Mutating a nanobody against a nucleotidyltransferase domain-containing protein

Our target is a nucleotidyltransferase domain-containing protein from Pseudanabaena cinerea.

Target sequence: MESKVLLQRIKEIVYEIEPTAQIFLYGSRARANARPDSDWDILILVDGVVNPSRRDRLRHQIYEIEWETGEVICSIIRSRQEWNTPRFQQTPFSKSIEKEAILL

Starting nanobody, numbered sequentially along the chain: EVQLVESGGGLVQAGGSLRLSCAASGSISSVDGSGWYRQAPGKQRVVVASINELLGIFYSNSVKGRFTISRDNAKNTVYLQMNSLKPEDTAVYYCWLVYGRLRDYWGQGTQVTVSS

In silico complex, binder last:
């Protein structure tokens, strides 16, 4: 599947469930050094509390895309409010994402 | 620090049109993305339309075919042309930009009210 077609599909599915979301690609696919079999690393920032039910709904829809396409999509779902705190922005993970993340 | 100022909101009858503008205090030619969200009374702020470098233009299903997002880099301005407005389009409309990865800016919002 064409990379842009896959990413557009992910964006559409996420917005059907989480219209507040901001969605980012990171990892090797964002750095343009991915192997053909590399995972798709996706960060999803949403408003409000991220409880297990909310996370599971998104993961279920992403699993359906994986099943349809044979691609592996690794998603992280976080509160936008928590992500934007100074404390969280100091973490090694947040700093790594900031260097490479691409808005979808 | 980038500042965003929305304008063009107001009261309009159903079926009418409005054009929202979002003026940025800095260059928008280097942004990773730009767009519009809206927040109806008592509801969460939701995406309306966006432009990003990777995927191009996106519209929520509720506005496809009626709204058009555009950019004028020379004027550092993002636009939302809203046609065939409906009462359910009533909301505060917010402009946003993303400069660099994960660094976003929001405007103060402009009220759009669509009467029946």
């Amino acid at each position: 599947m064409e990379s842009k077609v896959l990413l557009q599909r992910i964006k559409e599915i996420v917005y059907e469930i989480e219209p507040t979301a901001q969605i980012f690609l990171y990892g090797s696919r964002a750095r343009a050094n991915a192997r053909p079999d590399s995972d798709w690393d996706i960060l999803i920032l949403v408003d409000g509390v991220v409880n297990p039910s909310r996370r599971d709904r998104l993961r279920h829809q992403i699993y359906e895309i994986e099943w349809e396409t044979g691609e592996v999509i690794c998603s992280i779902i976080r509160s936008r409010q928590e992500w934007n705190t100074p404390r969280f922005q100091q973490t090694p993970f947040s700093k790594s994402i900031e260097k490479e993340a691409i808005l979808l | 620090e980038v500042q965003l100022v929305e304008s063009g909101g107001g009261l309009v009858q159903a079926g009418g049109s409005l054009r929202l503008s979002c003026a940025a205090s800095g260059s928008i030619s280097s942004v990773d993305g730009s767009g519009w969200y809206r927040q109806a009374p008592g509801k969460q702020r939701v995406v309306v339309a966006s432009i990003n470098e990777l995927l191009g233009i996106f519209y929520s299903n509720s506005v496809k075919g009626r709204f058009t997002i555009s950019r004028d880099n020379a004027k550092n301005t993002v636009y939302l042309q809203m046609n065939s407005l409906k009462p359910e389009d009533t909301a505060v409309y917010y402009c946003w930009l993303v400069y660099g990865r994960l660094r976003d800016y929001w405007g103060q919002g402009t009220q759009v009210t669509v009467s029946s």

Every complex here is a computed model, and every binding outcome is a prediction rather than a measurement.

1. We begin with isoleucine in place of the binder's Asp32, leucine in place of Phe58 and histidine in place of Arg101. Asp32 grazes target Leu103, Phe58 lies against target Lys11 and Tyr15, and Arg101 meets target Glu98, Lys99 and Ala101, hydrogen-bonding to the alanine's backbone. The three mutations together: essentially no change in predicted binding, so we keep the starting design. Ile32 settles on target Leu103, Leu58 trades target Tyr15 for Gln8, and His101 only brushes target Glu98. Gains and losses may cancel.

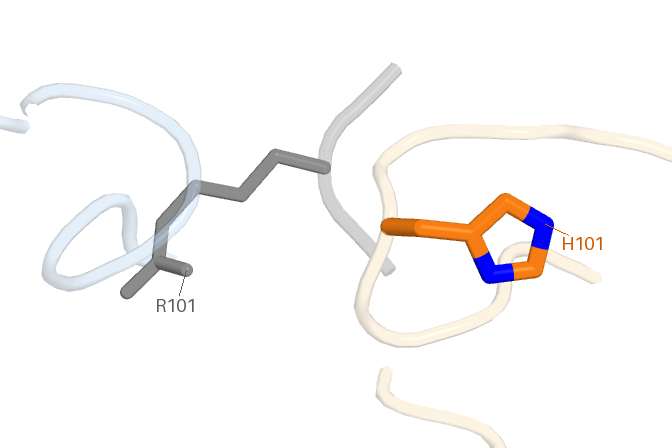
Histidine (orange) in place of binder Arg101 (gray), with the old binder laid onto the new pose and no target residue, blue in other close-ups, near enough to draw. Only one of the repeated predictions is pictured each time, with dashes for its possible hydrogen bonds; some don't hold up in repeat predictions, and the text doesn't count them.

2. Next is aspartate in place of binder Leu54, which rests on target Ile102. Once this mutation is made, the binder is expected to grip far more loosely than the best design so far. No reliable pose emerges, but a charged carboxylate is probably a poor partner for that hydrophobic side chain.

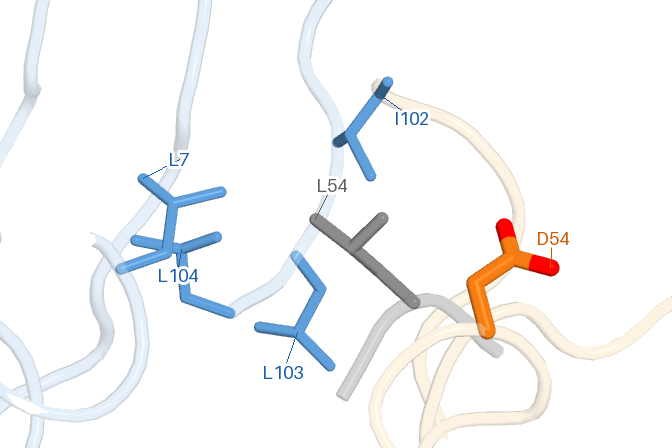
Aspartate in place of binder Leu54, laid onto the earlier pose beside target Leu7, Ile102, Leu103 and Leu104.

3. This variant has glutamine in place of Ser50, aspartate in place of Leu102 and lysine in place of Arg103. Binder Ser50 hydrogen-bonds to target Lys11, Leu102 sits against target Phe24, Trp83 and Ile97, and binder Arg103 has no lasting contact. The computed outcome is a less stable complex. Its geometry is uncertain. Charge on a hydrophobic patch is a plausible cause, though we cannot separate the mutations.

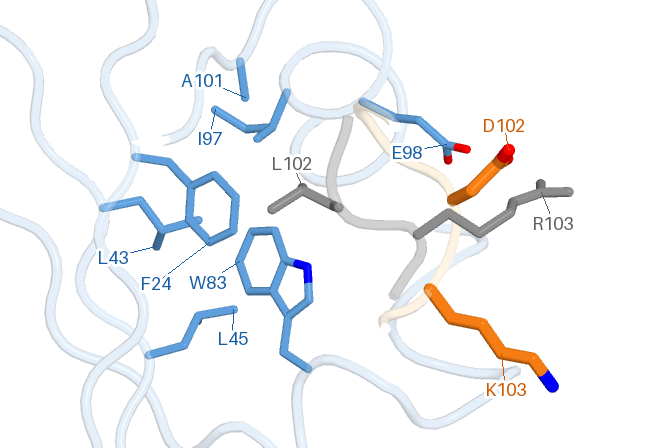
Aspartate and lysine in place of binder Leu102 and Arg103, laid onto the earlier pose near target Phe24, Trp83 and Ile97.

4. Now take leucine in place of Phe58, which touches target Lys11 and Tyr15, and histidine in place of Leu102, which covers target Phe24, Trp83 and Ile97. This pair: a far worse binder, by prediction. The model cannot place it reliably. Leu58 is tolerated in the first variant, so suspicion leans toward losing the hydrophobic Leu102.

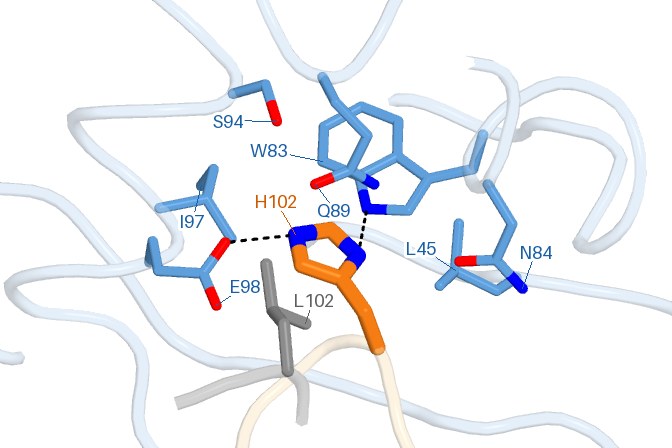
Histidine in place of binder Leu102, with target Trp83, Gln89, Ser94 and Ile97.

5. Here we have only proline in place of Leu102, again the binder's contact with target Phe24, Trp83 and Ile97. Once proline is in, the modelled grip is far looser than that of the best design so far. There is no dependable pose to inspect. Proline reaches less far and restricts the backbone, so it may leave the patch uncovered when the rest of the CDR3 loop is unchanged.

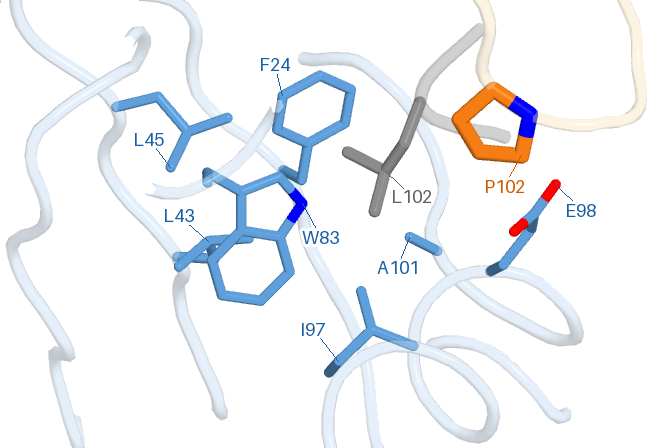
Proline in place of binder Leu102, laid onto the earlier pose near target Phe24, Leu45, Trp83 and Ile97.

6. In the binder's CDR2, consider glutamate in place of Leu55, which nestles against target Lys4, Leu7 and Leu104. The mutation is predicted to destabilize the complex greatly. The binder finds no convincing position. Despite the nearby lysine, the target's leucines probably call for a nonpolar partner.

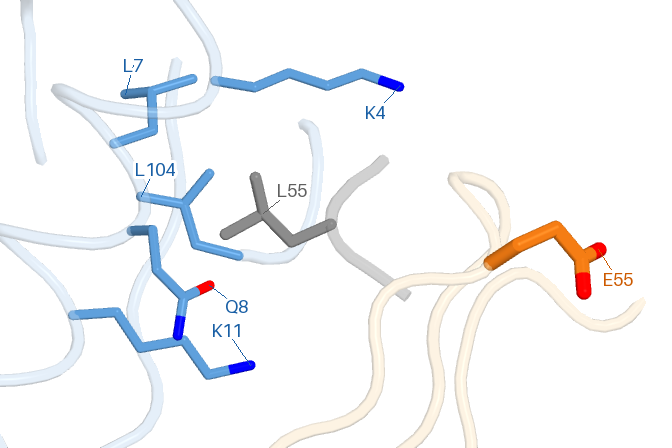
Glutamate in place of binder Leu55, laid onto the earlier pose among target Lys4, Leu7, Lys11 and Leu104.

7. In CDR3, we try lysine in place of Tyr99, leucine in place of Arg101 and proline in place of Leu102. Tyr99 has no steady partner, Arg101 meets target Glu98, Lys99 and Ala101, and Leu102 covers target Phe24, Trp83 and Ile97. These mutations: a better predicted binder, and all three carry forward. Leu101 now touches target Phe24 and Ala101, while Pro102 touches target Phe24 and Leu45. Since proline alone fares so badly, its neighbors matter. Most likely Leu101 takes over the hydrophobic role, although no variant isolates it.

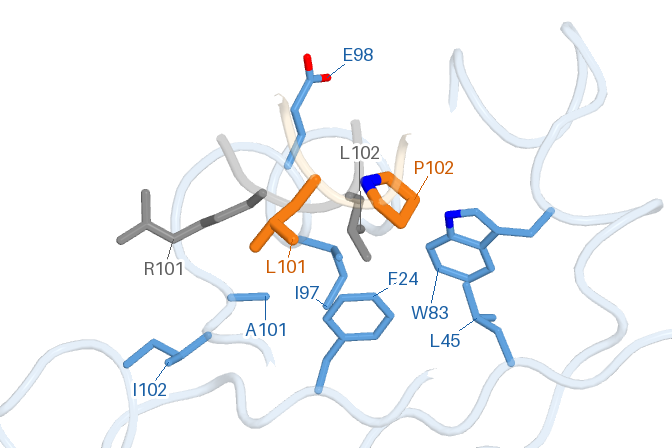
Leucine and proline in place of binder Arg101 and Leu102, with target Phe24, Leu45, Trp83 and Ala101.

8. On that design we put histidine in place of Leu54, which contacts target Ile102, and methionine in place of Phe58, which contacts target Lys11 and Tyr15. With both made, the binder is expected to hold on far more loosely than the best design so far. Its placement is unresolved. A more polar residue beside the target's isoleucine, the loss of an aromatic ring beside its tyrosine, or both could be responsible.

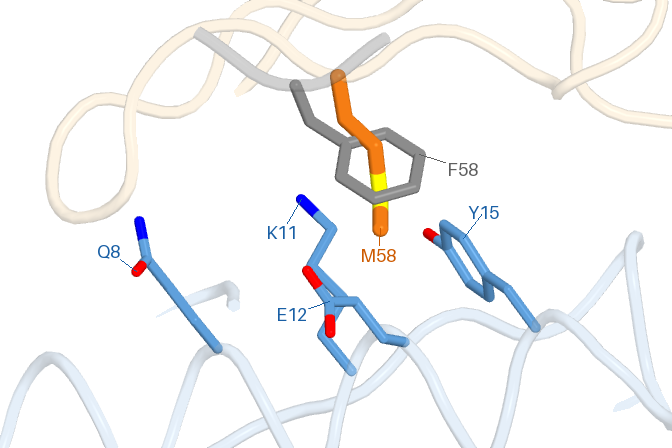
Methionine in place of binder Phe58, with target Gln8, Lys11, Glu12 and Tyr15.

9. This variant pairs leucine in place of Phe58, the neighbor of target Lys11 and Tyr15, with leucine in place of Val98, which rests on target Leu103. The predicted outcome is a much less stable complex. No trustworthy pose shows why. Binder Leu98 may fit awkwardly, or losing the Phe58 ring may cost more here than in the first variant.

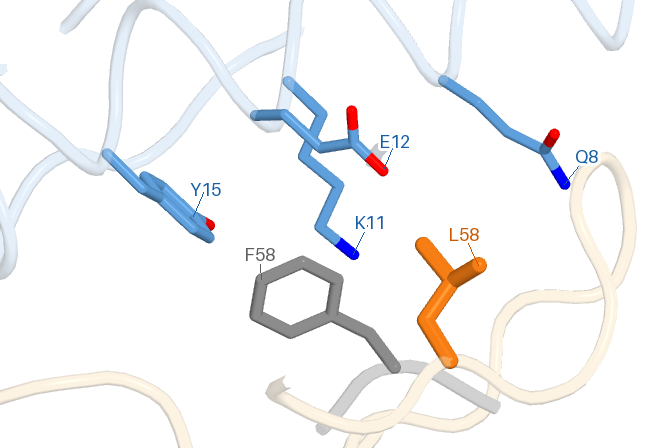
Leucine in place of binder Phe58, with target Gln8, Lys11, Glu12 and Tyr15.

10. Next come threonine in place of Asn52, which hydrogen-bonds to the backbone of target Leu104, and histidine in place of Pro102, which touches target Phe24 and Leu45. The two mutations: a better binder in the model, and we keep both. Thr52 lies against target Leu103 and Leu104. His102 hydrogen-bonds to target Ser94 and Trp83, including the tryptophan's backbone, and leans on target Trp83 and Gln89. Binder Leu101 also gains contact with target Ile97 and a bond from its own backbone to target Trp83. Unlike in variant 4, a leucine now covers the hydrophobic patch, perhaps freeing histidine to serve the polar rim. Thr52 may share the credit.

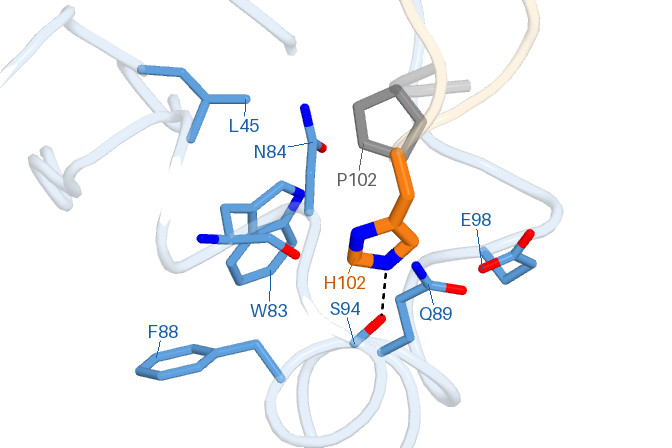
Histidine in place of binder Pro102, with target Leu45, Trp83, Gln89 and Ser94.

11. Now we have glycine in place of Leu55, isoleucine in place of Leu101 and leucine in place of His102. Leu55 touches target Lys4, Leu7, Lys11 and Leu104; Leu101 covers target Phe24, Trp83, Ile97 and Glu98; His102 bonds to target Trp83 and Ser94. Once these are made, the predicted grip is far looser than that of the best design so far. Gly55 offers only a backbone hydrogen bond to target Gln8. Ile101 keeps the packing, while Leu102 meets target Arg80, Trp83 and Asn84 without hydrogen bonds. Bonds to target Lys11, Pro19 and Gln22 also disappear. Losing the Leu55 and His102 side chains seems the likeliest cause.

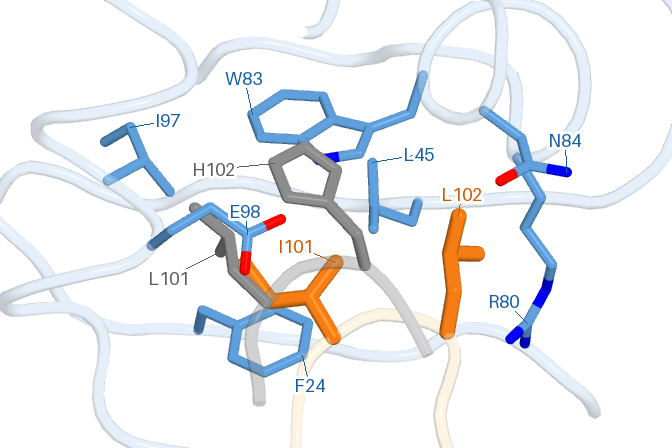
Isoleucine and leucine in place of binder Leu101 and His102, with target Phe24, Arg80, Trp83 and Ile97.

12. Consider glutamate in place of Leu101, the binder residue on target Phe24, Trp83, Ile97 and Glu98. This mutation is computed to destabilize the complex severely. We get no reliable pose, but burying a carboxylate among hydrophobic residues, next to a target glutamate, is probably costly.

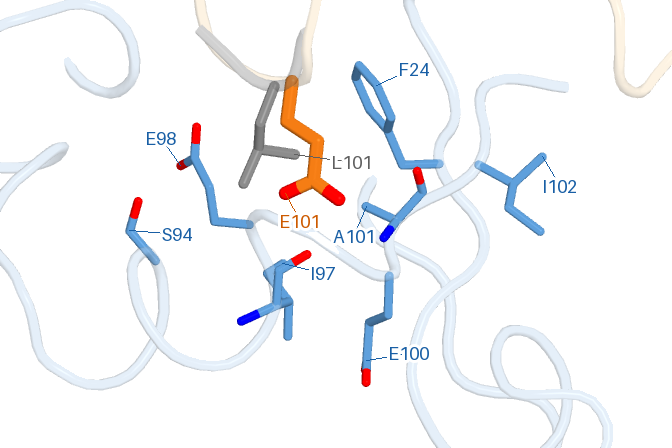
Glutamate in place of binder Leu101, laid onto the earlier pose near target Phe24, Ile97 and Glu98.

13. This variant has alanine in place of Ser50, which hydrogen-bonds to target Lys11, and isoleucine in place of Leu101, on the patch around target Phe24. The pair: about the same predicted binding, and neither is kept. Ala50 makes no lasting contact. Ile101 touches target Phe24, Ser94, Ile97 and Glu98 and preserves the backbone bond to target Trp83. This suggests that the serine's bond is dispensable and that either branched hydrophobic residue can cover the patch.

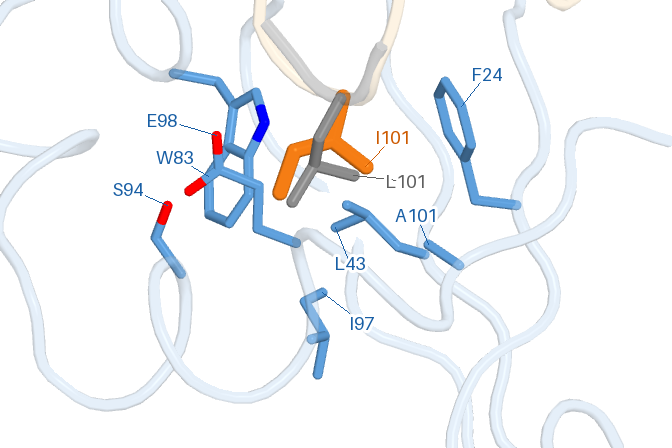
Isoleucine in place of binder Leu101, with target Phe24, Trp83, Ser94, Ile97 and Glu98.

14. We turn to threonine in place of Asp32, asparagine in place of Gly33 and aspartate in place of Ser50. Binder Asp32 now rests on target Leu103, Gly33 skims that leucine, and Ser50 bonds to target Lys11. With these in, the binder is expected to grip more loosely than the best design so far. Asp50 forms a salt bridge with target Lys11, and Asn33 takes up the contact that Thr32 lacks. However, binder Leu101 and His102 lose hydrogen bonds to target Trp83, and binder Tyr37 leaves target Thr20. Those losses may outweigh the new charge pair.

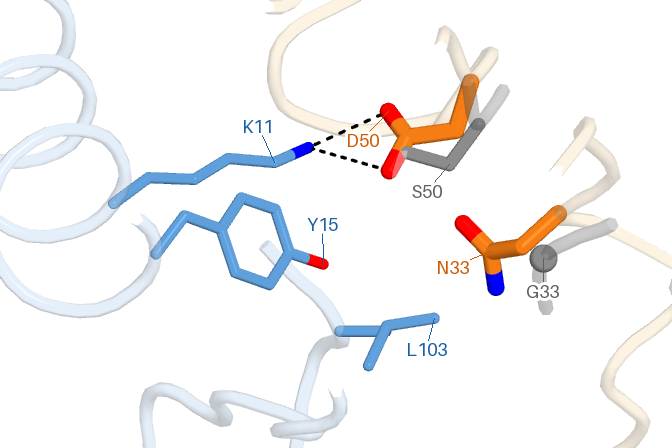
Aspartate and asparagine in place of binder Ser50 and Gly33, with target Lys11, Tyr15 and Leu103.

15. Here is phenylalanine in place of Asp32, which rests on target Leu103, with isoleucine in place of Gly100, which just reaches target Phe24. The modelled outcome is a less stable complex. Phe32 only grazes the leucine, Ile100 finds no steady partner, and CDR3 loses hydrogen bonds to target Trp83 and Ser94. Glycine's flexibility may help the loop seat itself, though either mutation could be at fault.

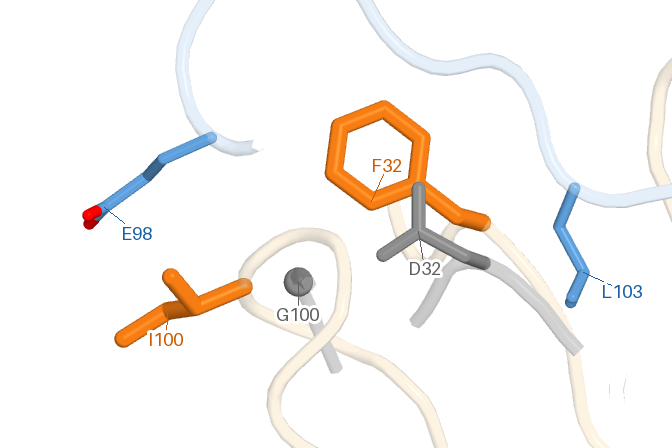
Phenylalanine and isoleucine in place of binder Asp32 and Gly100, with target Glu98 and Leu103.

16. Now take glutamine in place of binder Val98, which touches target Leu103. Once it is made, the binder is predicted to grip more tightly than the best design so far, and we keep it. Gln98 contacts both target Leu103 and Phe24. Binder Tyr37 gains a hydrogen bond to target Gln22, while binder Asp104 loses its own bond there and its salt bridge to target Arg80. The longer side chain probably helps by spanning two hydrophobic surfaces.

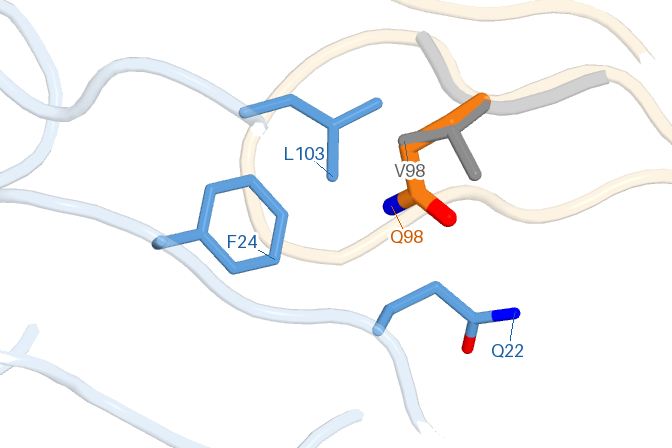
Glutamine in place of binder Val98, with target Gln22, Phe24 and Leu103.

The best design overall carries Thr52, Gln98, Lys99, Leu101 and His102. It is predicted to bind far better than the starting nanobody, and its interface is modelled with confidence.

Final sequence: EVQLVESGGGLVQAGGSLRLSCAASGSISSVDGSGWYRQAPGKQRVVVASITELLGIFYSNSVKGRFTISRDNAKNTVYLQMNSLKPEDTAVYYCWLQKGLHRDYWGQGTQVTVSS

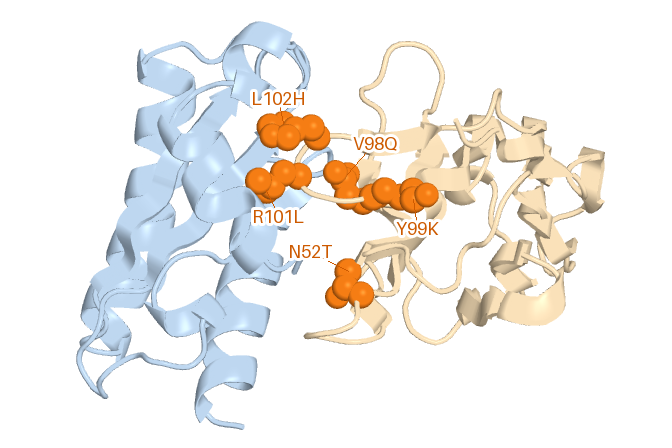
The whole final complex, with the target pale blue, the binder pale orange and the side chains that differ from the start as orange spheres.

So what does this target want? The predictions favor a branched hydrophobic side chain on target Phe24, Trp83 and Ile97, best supplied here by leucine or isoleucine at binder position 101. With that patch covered, they favor histidine at binder position 102, bonding to target Trp83 and Ser94, and glutamine at binder position 98, reaching between target Phe24 and Leu103.

In CDR2, they favor Leu54 against target Ile102 and Leu55 against target Leu7 and Leu104. Binder Thr52, on target Leu103 and Leu104, and binder Phe58, on target Lys11 and Tyr15, belong to the favored design, though neither is tested alone. The binder's framework contributes too, with Tyr37 bonding to target Gln22, Arg45 pairing with target Asp47, and Val47 bonding backbone to backbone with target Pro19.

The predictions argue against acidic residues at binder positions 54, 55 and 101, against leaving CDR3 without a hydrophobic anchor, and against adding bulk or a salt bridge at the expense of the hydrogen bonds around target Trp83.